# A minibinder on the helical face of a DinB family protein

The binder covers a stretch of helices and adjoining loops on a DinB family protein from Bacillaceae, a surface that mixes hydrophobic side chains with histidines and charged groups. The structures are predictions, and every binding outcome is computed from them rather than measured.

Target: MINGGNTMSSIVLGQFNKVRGWTIQISEKLSEEMVNIQPEGFNNTIKWHLGHLVTETEYFMFELSKRPMNIPDHYNDFFAPGTKPANWIGQAPPLTELINELKDQLKRVNENPFETFHQILEKPVHGFTTMMDAASFSVLHESVHIGHIEAMERLLKISDL

Starting binder, 63 residues with two main helices: MSEETKRAARRIYEETKEDLRRRFAELFPDDDDDDEVRARLNQFFLYALAEIRSQFGPEVFED

Predicted starting complex, target first:
């Protein structure tokens, strides 16, 4: 049985730290060339997935709690839901910038007070009524995209052979 | 698109959905049937499925 909000906040924060740690670790093993390749049959690139994680995590962890956002303004143009590399205008951020944003965002999430997770959302979002729900979704959301990144990495390496 | 490429993409699609189901059950283990919780889990799952599906072009699923 879940004992209380602070216990759940600690669990969710721990899971976020774990998944973001894996995202950063994977991203540091990739190259700019690889992250820009769009495999046949896929709508997106690894770069899109990394930017999408930065952009969506900022929404779930900061915007929904009415805390200041601190990512580049143009990220929504490249990485918001519904975007895709085929429609990009201009230069998307380089991989090194995205890795730095992932690391800086992890630091900022860990600096949030635990009471942030207990905030009631001004309006329900997709059935979420608390920041704890939104953060739990963000953890699951990141693990979905990690799975895509790992699978795409394997696909691209096999194709090079 | 070759059949080999379609099979690889379809495999990734199915594996990602299976991972989602498993991780979701681990994160939200609620065996007490609360109607509100069940509705939220359904919405959450539908969102994740749509996002997974959106990663693939339609030709991956054409015969």
């Amino acid at each position: 049985m879940i004992n209380g909000g602070n216990t759940m906040s600690s669990i969710v924060l721990g899971q976020f730290n774990k998944v973001r740690g894996w995202t950063i670790q994977i991203s540091e093993k990739l190259s700019e060339e690889m992250v820009n390749i769009q495999p046949e049959g896929f709508n997106n690139t690894i770069k899109w997935h990394l930017g999408h994680l930065v952009t969506e995590t900022e929404y779930f962890m900061f915007e929904l709690s009415k805390r200041p956002m601190n990512i580049p303004d143009h990220y929504n143009d490249f990485f918001a839901p519904g975007t895709k590399p085929a429609n990009w205008i201009g230069q998307a951020p380089p991989l090194t910038e995205l890795i730095n944003e992932l690391k800086d965002q992890l630091k900022r999430v860990n600096e949030n007070p635990f009471e942030t997770f207990h905030q009631i959302l001004e309006k329900p979002v997709h059935g979420f009524t608390t920041m704890m729900d939104a953060a739990s979704f963000s953890v699951l959301h990141e693990s979905v995209h990690i799975g895509h990144i790992e699978a795409m990495e394997r696909l691209l390496k096999i194709s090079d052979l | 698109m070759s059949e080999e490429t379609k099979r690889a993409a379809r495999r990734i699609y199915e594996e990602t959905k299976e991972d989602l189901r498993r991780r979701f059950a681990e994160l939200f283990p609620d065996d007490d049937d609360d109607d509100e919780v069940r509705a939220r889990l359904n919405q959450f799952f539908l969102y994740a499925l749509a996002e997974i599906r959106s990663q693939f072009g339609p030709e991956v699923f054409e015969d």

Each mutant is built on and compared with the template, the best design so far. Residues belong to the binder unless identified as the target's.

## Helix 2 and the flanking loops

Q: Gln43 grazes target His126 and Gly127, while Ser54 hydrogen-bonds through the backbone with target Asn43. What do Gln43Lys and Ser54Gly do?

A: Predicted binding is essentially unchanged, and the template stays. Lys43 finds no lasting partner and Ile52 leaves target Val144, but Gly54 keeps the hydrogen bond, which needs no side chain.

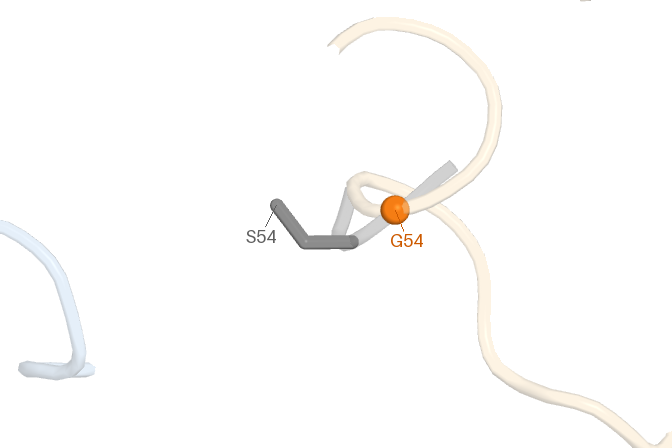
Ser54Gly, with no target residue near enough to draw; close-ups show old side chains in gray, new ones in orange and target residues in blue. Here and below, any dashes link polar atoms that lie close in one sampled model; the text counts only contacts that most of the models share.

Q: Phe28 rests on target Ser136. Gln55 hydrogen-bonds to target Asn43, Asn44 and His49, and Phe56 lies against target Phe42 and His148. How do Phe28Tyr, Gln55Glu and Phe56Met fare together?

A: They are predicted to weaken binding and are dropped. The mutant cannot be placed reliably on the target. A new charge among polar partners or the loss of a ring could be responsible.

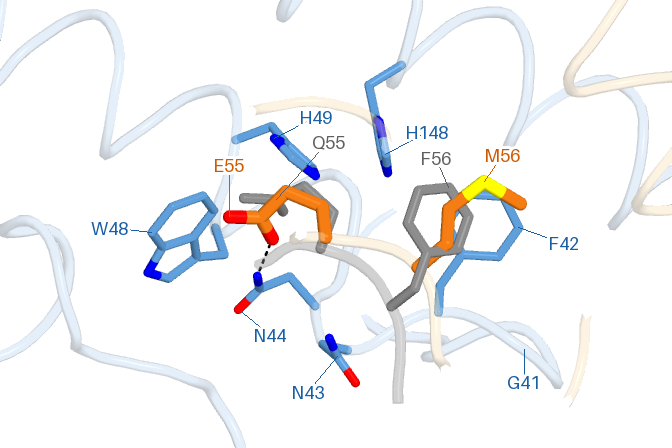
Gln55Glu and Phe56Met near target Phe42, Asn43, Asn44, His49 and His148.

Q: Phe44 contacts target Phe128 and Phe137. What follows from Phe44Asp?

A: Predicted binding holds about level, so the template is unchanged. Asp44 still touches target Phe137, and Arg40 gains a hydrogen bond to target Ser136, perhaps offsetting the lost aromatic contact.

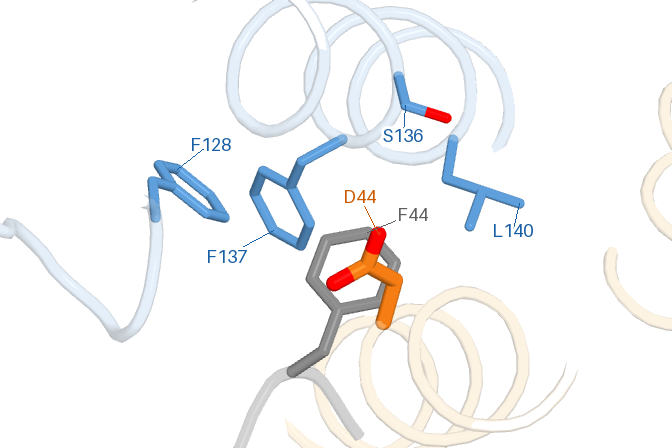
Phe44Asp beside target Phe128, Ser136, Phe137 and Leu140.

Q: Glu51, in helix 2, hydrogen-bonds to target His52, His141 and His145. What is the effect of Glu51Pro?

A: The substitution is predicted to weaken binding and is discarded. No dependable binding position emerges. Proline lacks the backbone NH that a helix uses, so it probably distorts helix 2.

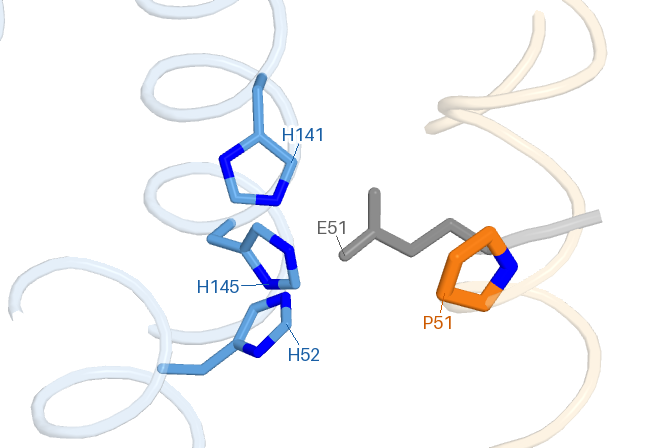
Glu51Pro, laid onto the template's pose, by target His52, His141 and His145.

Q: Arg40 touches target Gly127 and forms a salt bridge with target Asp133. How does Arg40Met compare?

A: It makes little difference to predicted binding and is not adopted. Met40 still lies against target Asp133, suggesting that a long neutral chain can stand in for the charged one.

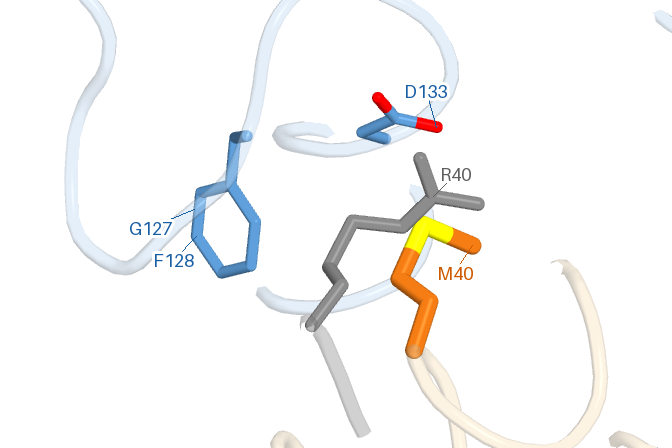
Arg40Met near target Gly127, Phe128 and Asp133.

Q: Phe24 contacts target Leu140, Glu51 the target's histidines, and Phe56 target Phe42 and His148. What happens with Phe24Trp, Glu51Asp and Phe56Leu?

A: This set is predicted to weaken binding and is left behind. The binder's placement becomes uncertain. A bulkier ring, a shorter acid and a missing ring could each disturb the fit.

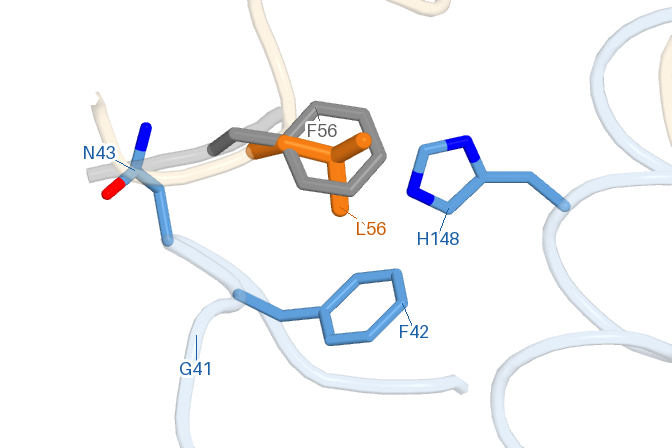
Phe56Leu near target Gly41, Phe42, Asn43 and His148.

## Helix 1 and the neighboring contacts

Q: Ile12 sits against target Phe42 and Ala151, and Arg40 pairs with target Asp133. What comes of Ile12Val with Arg40Lys?

A: The pair is predicted to strengthen binding greatly and becomes the template. Val12 keeps both partners and adds target Leu155, Ala9 meets target Phe42, and Lys40 preserves the salt bridge. The smaller valine may let helix 1 settle closer, although neither substitution is tested alone.

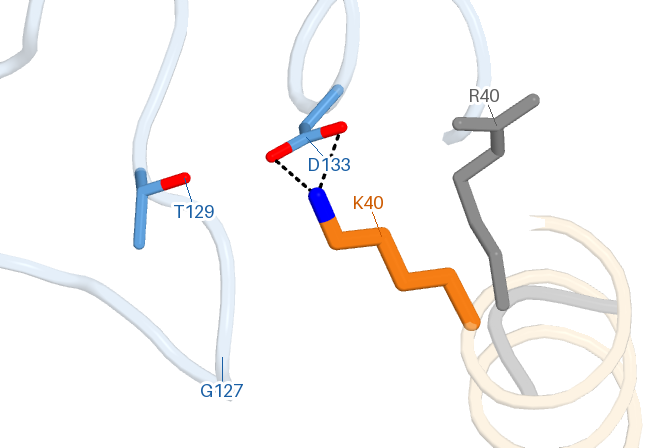
Arg40Lys near target Gly127, Thr129 and Asp133, with the old binder laid onto the new pose.

Q: Met1 touches target Glu40 and Gly41, Thr5 target Glu40, and Leu20 target Leu140 and Val144. How do Met1Leu, Thr5Gln and Leu20Ile perform?

A: Binding is predicted to stay much the same, and the template stands. Leu1 and Gln5 keep the old partners. Ile20 gives up target Leu140, which Phe44 picks up, and Thr16 gains a hydrogen bond to target His148 as Gln55 moves off it. These exchanges may cancel.

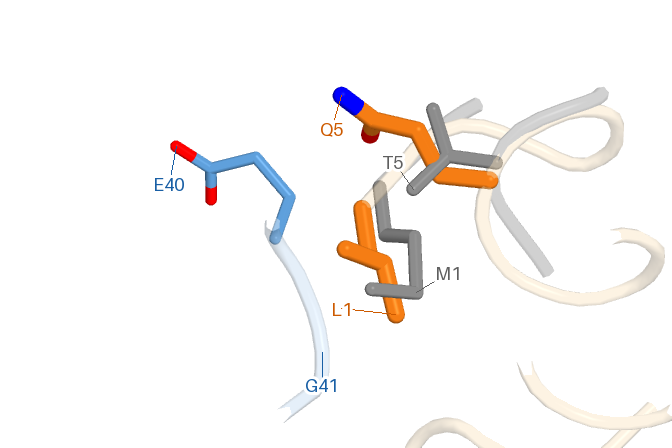
Met1Leu and Thr5Gln beside target Glu40 and Gly41.

Q: Glu26 forms a salt bridge with target Lys18, and Phe56 contacts target Phe42 and His148. What do Glu26Ile and Phe56His bring?

A: Together they are predicted to weaken binding, so neither is kept. Ile26 has no regular partner. His56 stays on target Phe42 and hydrogen-bonds to the backbone of target Gly41, but it leaves target His148, and Gly57 loses its own bond to that glycine. Either the missing salt bridge or the rearranged loop could explain the result.

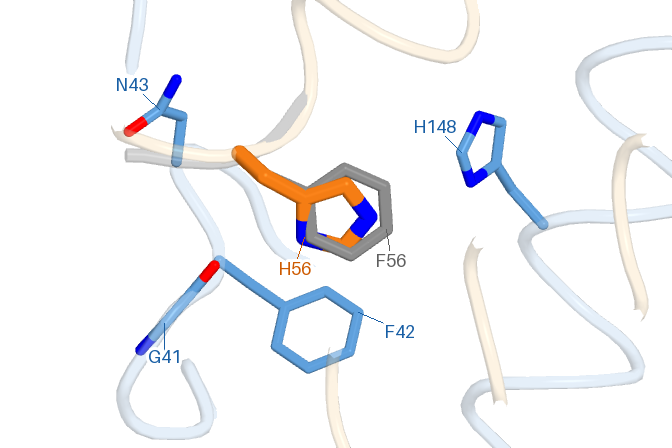
Phe56His among target Gly41, Phe42, Asn43 and His148.

## The middle of the interface

Q: Ala48, in helix 2, touches target Leu140. What does Ala48Val do?

A: It is predicted to weaken binding sharply and is rejected. No convincing complex is modelled. There is probably too little room for a branched side chain, and valine also suits helices less well than alanine.

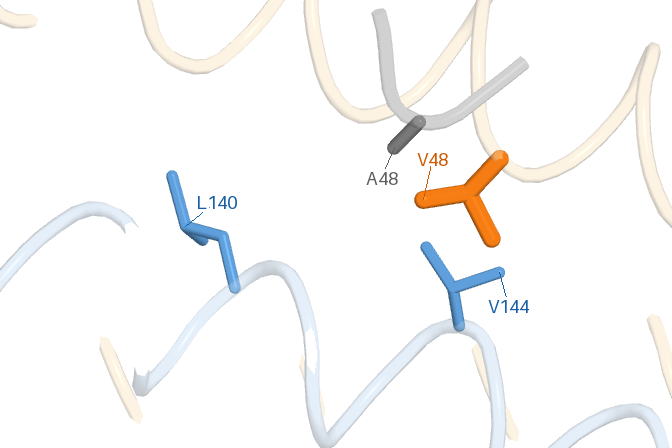
Ala48Val facing target Leu140 and Val144.

Q: Tyr47 lies against target His126 and Phe137. What is the result of Tyr47Arg?

A: This substitution is predicted to strengthen binding and joins the template. Arg47 retains both contacts and adds a hydrogen bond to the backbone of target His126. Its long chain probably replaces the ring's packing while its tip donates to a carbonyl.

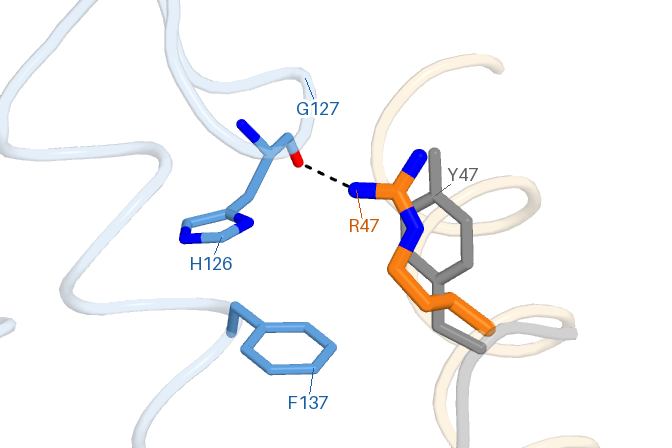
Tyr47Arg near target His126, Gly127 and Phe137.

Q: Phe28, in the loop after helix 1, now touches target Gln15, Ser136, Val139 and Leu140. How does Phe28Leu fare?

A: Leucine is predicted to weaken binding, so phenylalanine stays. Leu28 makes no persistent contact with the target. Although still hydrophobic, it seems too short to reach the patch that the ring covers.

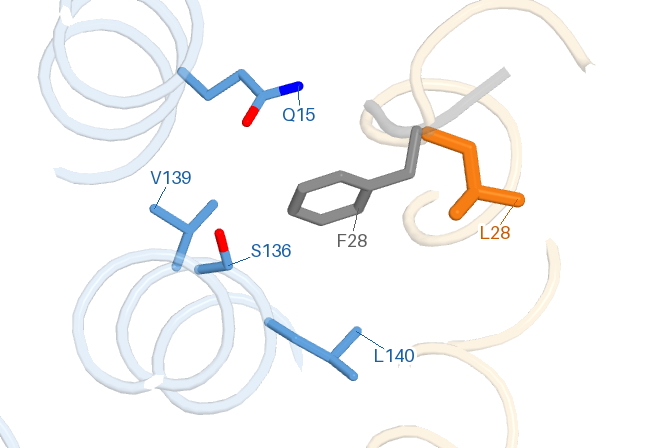
Phe28Leu by target Gln15, Ser136, Val139 and Leu140.

Q: Ile52 rests on target Val144, and Ser54 has its backbone bond with target Asn43. What about Ile52Val with Ser54Ala?

A: The two are predicted to weaken binding and are set aside. Both interactions survive, so the contacts do not explain the decline.

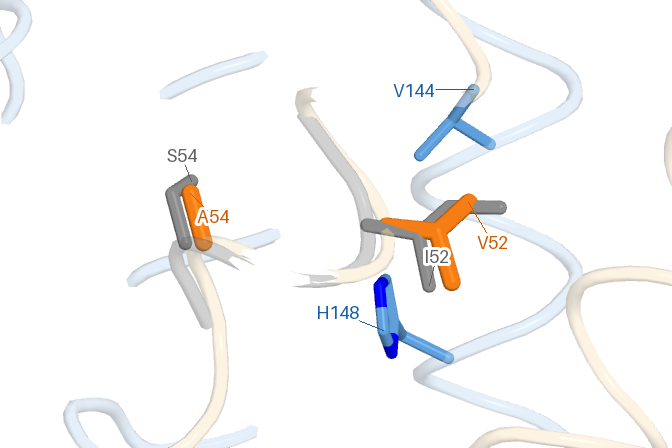
Ile52Val and Ser54Ala, with target Val144 and His148.

## Around the target's Glu40 to Asn44 loop

Q: Gln55 shares a backbone hydrogen bond with target Asn43, also bonds to target Asn44, and contacts target His49 and His148. What follows from Gln55Gly?

A: The mutant is predicted to weaken binding considerably and is not retained. Gly55 keeps only the backbone bond. Farther away, Leu27 loses a hydrogen bond with target Gln15, and Phe28 leaves target Val139. In this template, the glutamine side chain apparently helps seat the binder.

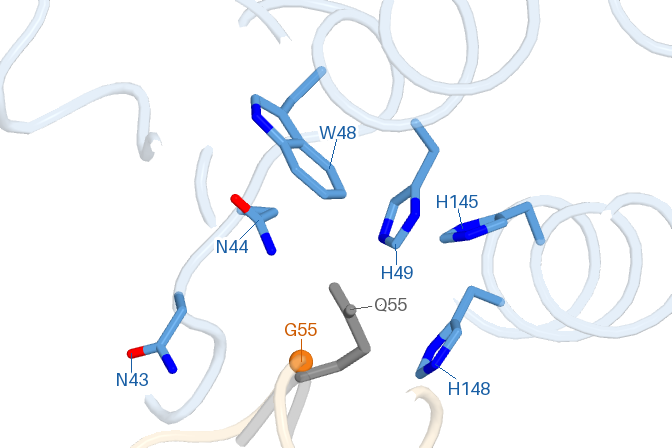
Gln55Gly near target Asn43, Asn44, His49 and His148.

Q: Ala9 touches target Phe42, while Glu59 only brushes target Gly41. What do Ala9Ile and Glu59Met do?

A: They are predicted to weaken binding, leaving the template in place. The binder shifts: Ile9 meets target Leu155 instead, Met1 and Thr5 come away from target Glu40, and Met59 has no stable contact. Extra bulk at position 9 may displace helix 1.

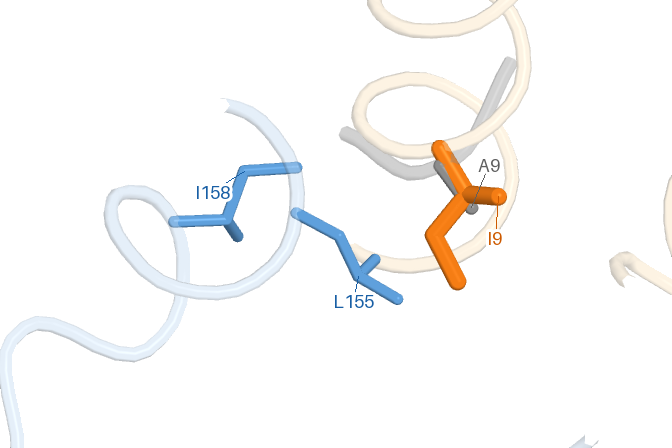
Ala9Ile near target Leu155 and Ile158, with the old binder laid onto the new pose.

Q: Thr5 contacts target Glu40, and Val60 target Gly41. Lys40 hydrogen-bonds to target Thr129 and pairs with target Asp133. How do Thr5Leu, Lys40Ile and Val60Ser compare?

A: This combination is predicted to weaken binding severely and is dropped. Leu5 and Ser60 make little or no contact, Ile40 turns to target Phe128, and Arg47 loses its hydrogen bond. Since methionine was tolerated at position 40, lost charge alone is an unlikely explanation; several losses probably add up.

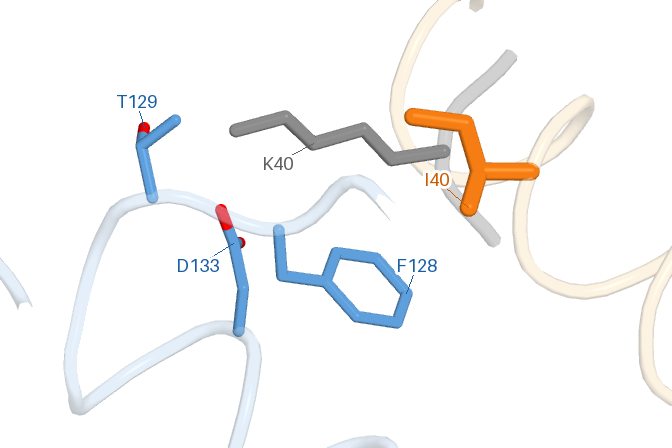
Lys40Ile near target Phe128, Thr129 and Asp133.

Q: Glu51 now only skims target His141 and His145. Gln55 contacts target Asn43, Asn44, His49 and His148, and Gly57 has a backbone bond with target Gly41. What happens with Glu51Leu, Gln55Gly and Gly57Lys?

A: The trio is predicted to strengthen binding and becomes the template. Leu51 meets target Phe137, Lys57 lies along target Gly41 and Phe42, and the backbone bonds at positions 55 and 57 persist. Gln55Gly was costly alone, so one or both companions evidently compensate, perhaps through this new packing.

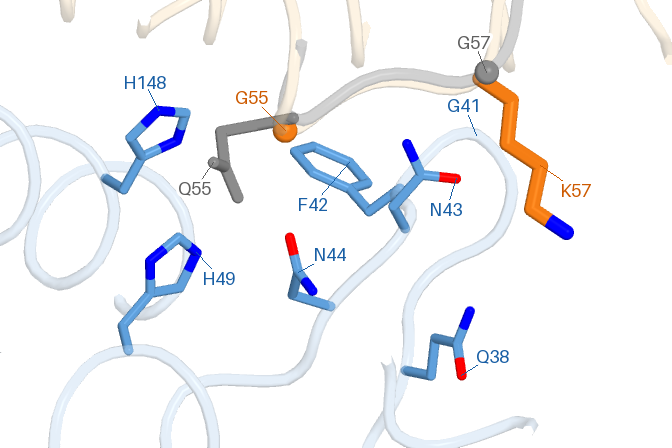
Gln55Gly and Gly57Lys near target Gly41, Phe42, Asn43, Asn44 and His148.

Q: Ala9 touches target Phe42, Asp34 has no consistent partner, and Ser54 bonds through the backbone with target Asn43. What comes of Ala9Leu, Asp34Ser and Ser54Ala?

A: The set is predicted to weaken binding and is not carried forward. Leu9 and Ala54 keep the old contacts, and Ser34 adds none. However, Met1, Val12 and Thr16 lose target Gly41, Phe42 and His148, respectively. Leucine may prop helix 1 away, though Ser54Ala also appeared in an earlier setback.

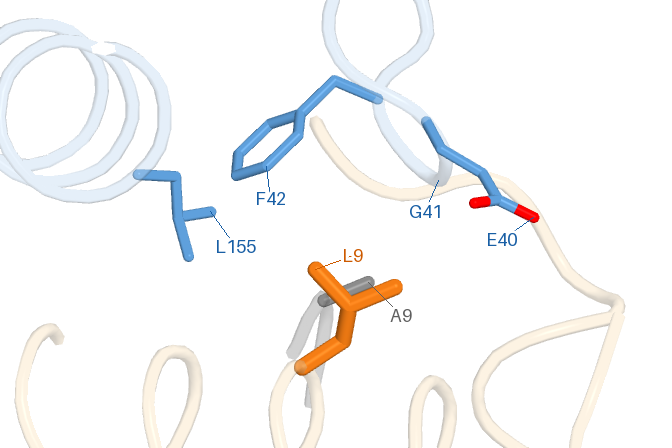
Ala9Leu near target Glu40, Gly41, Phe42 and Leu155.

## What the target's surface favors

The best design carries Ile12Val, Arg40Lys, Tyr47Arg, Glu51Leu, Gln55Gly and Gly57Lys. Its interface is confidently modelled, and it is predicted to bind far more strongly than the starting binder.

Final binder: MSEETKRAARRVYEETKEDLRRRFAELFPDDDDDDEVRAKLNQFFLRALALIRSGFKPEVFED

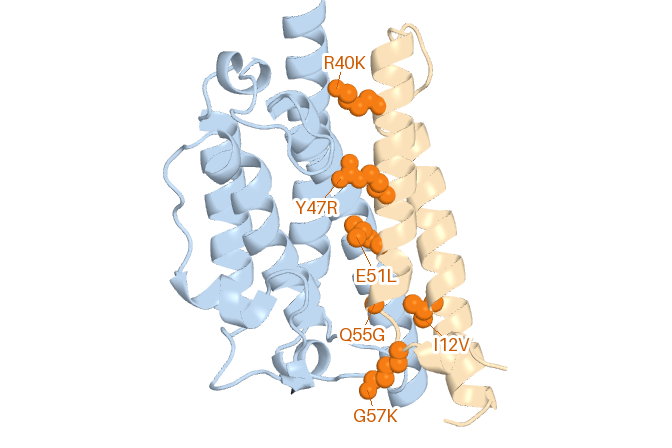
The final complex, with the target in pale blue, the binder in pale orange and side chains that differ from the start as orange spheres.

Along the target's helices, the predictions favor hydrophobic side chains of the right size: a ring at position 28 against target Val139 and Leu140, and a small alanine at 48. Near target Phe42, they favor alanine at 9, valine at 12 and phenylalanine at 56, although these positions changed only in combinations.

On the polar edge, arginine suits position 47, reaching the backbone of target His126. Lysine at 40 pairs with target Asp133, but charge there appears optional. Positions 54 to 57 hold target Gly41 and Asn43 through backbone hydrogen bonds, and glycine at 55 is favored only in the design that also has Leu51 and Lys57.

The predictions argue against valine at 48, leucine at 28, proline at 51 and removing the Gln55 side chain by itself. More tentatively, they discourage bulk at 9, alanine at 54 and replacing Phe56.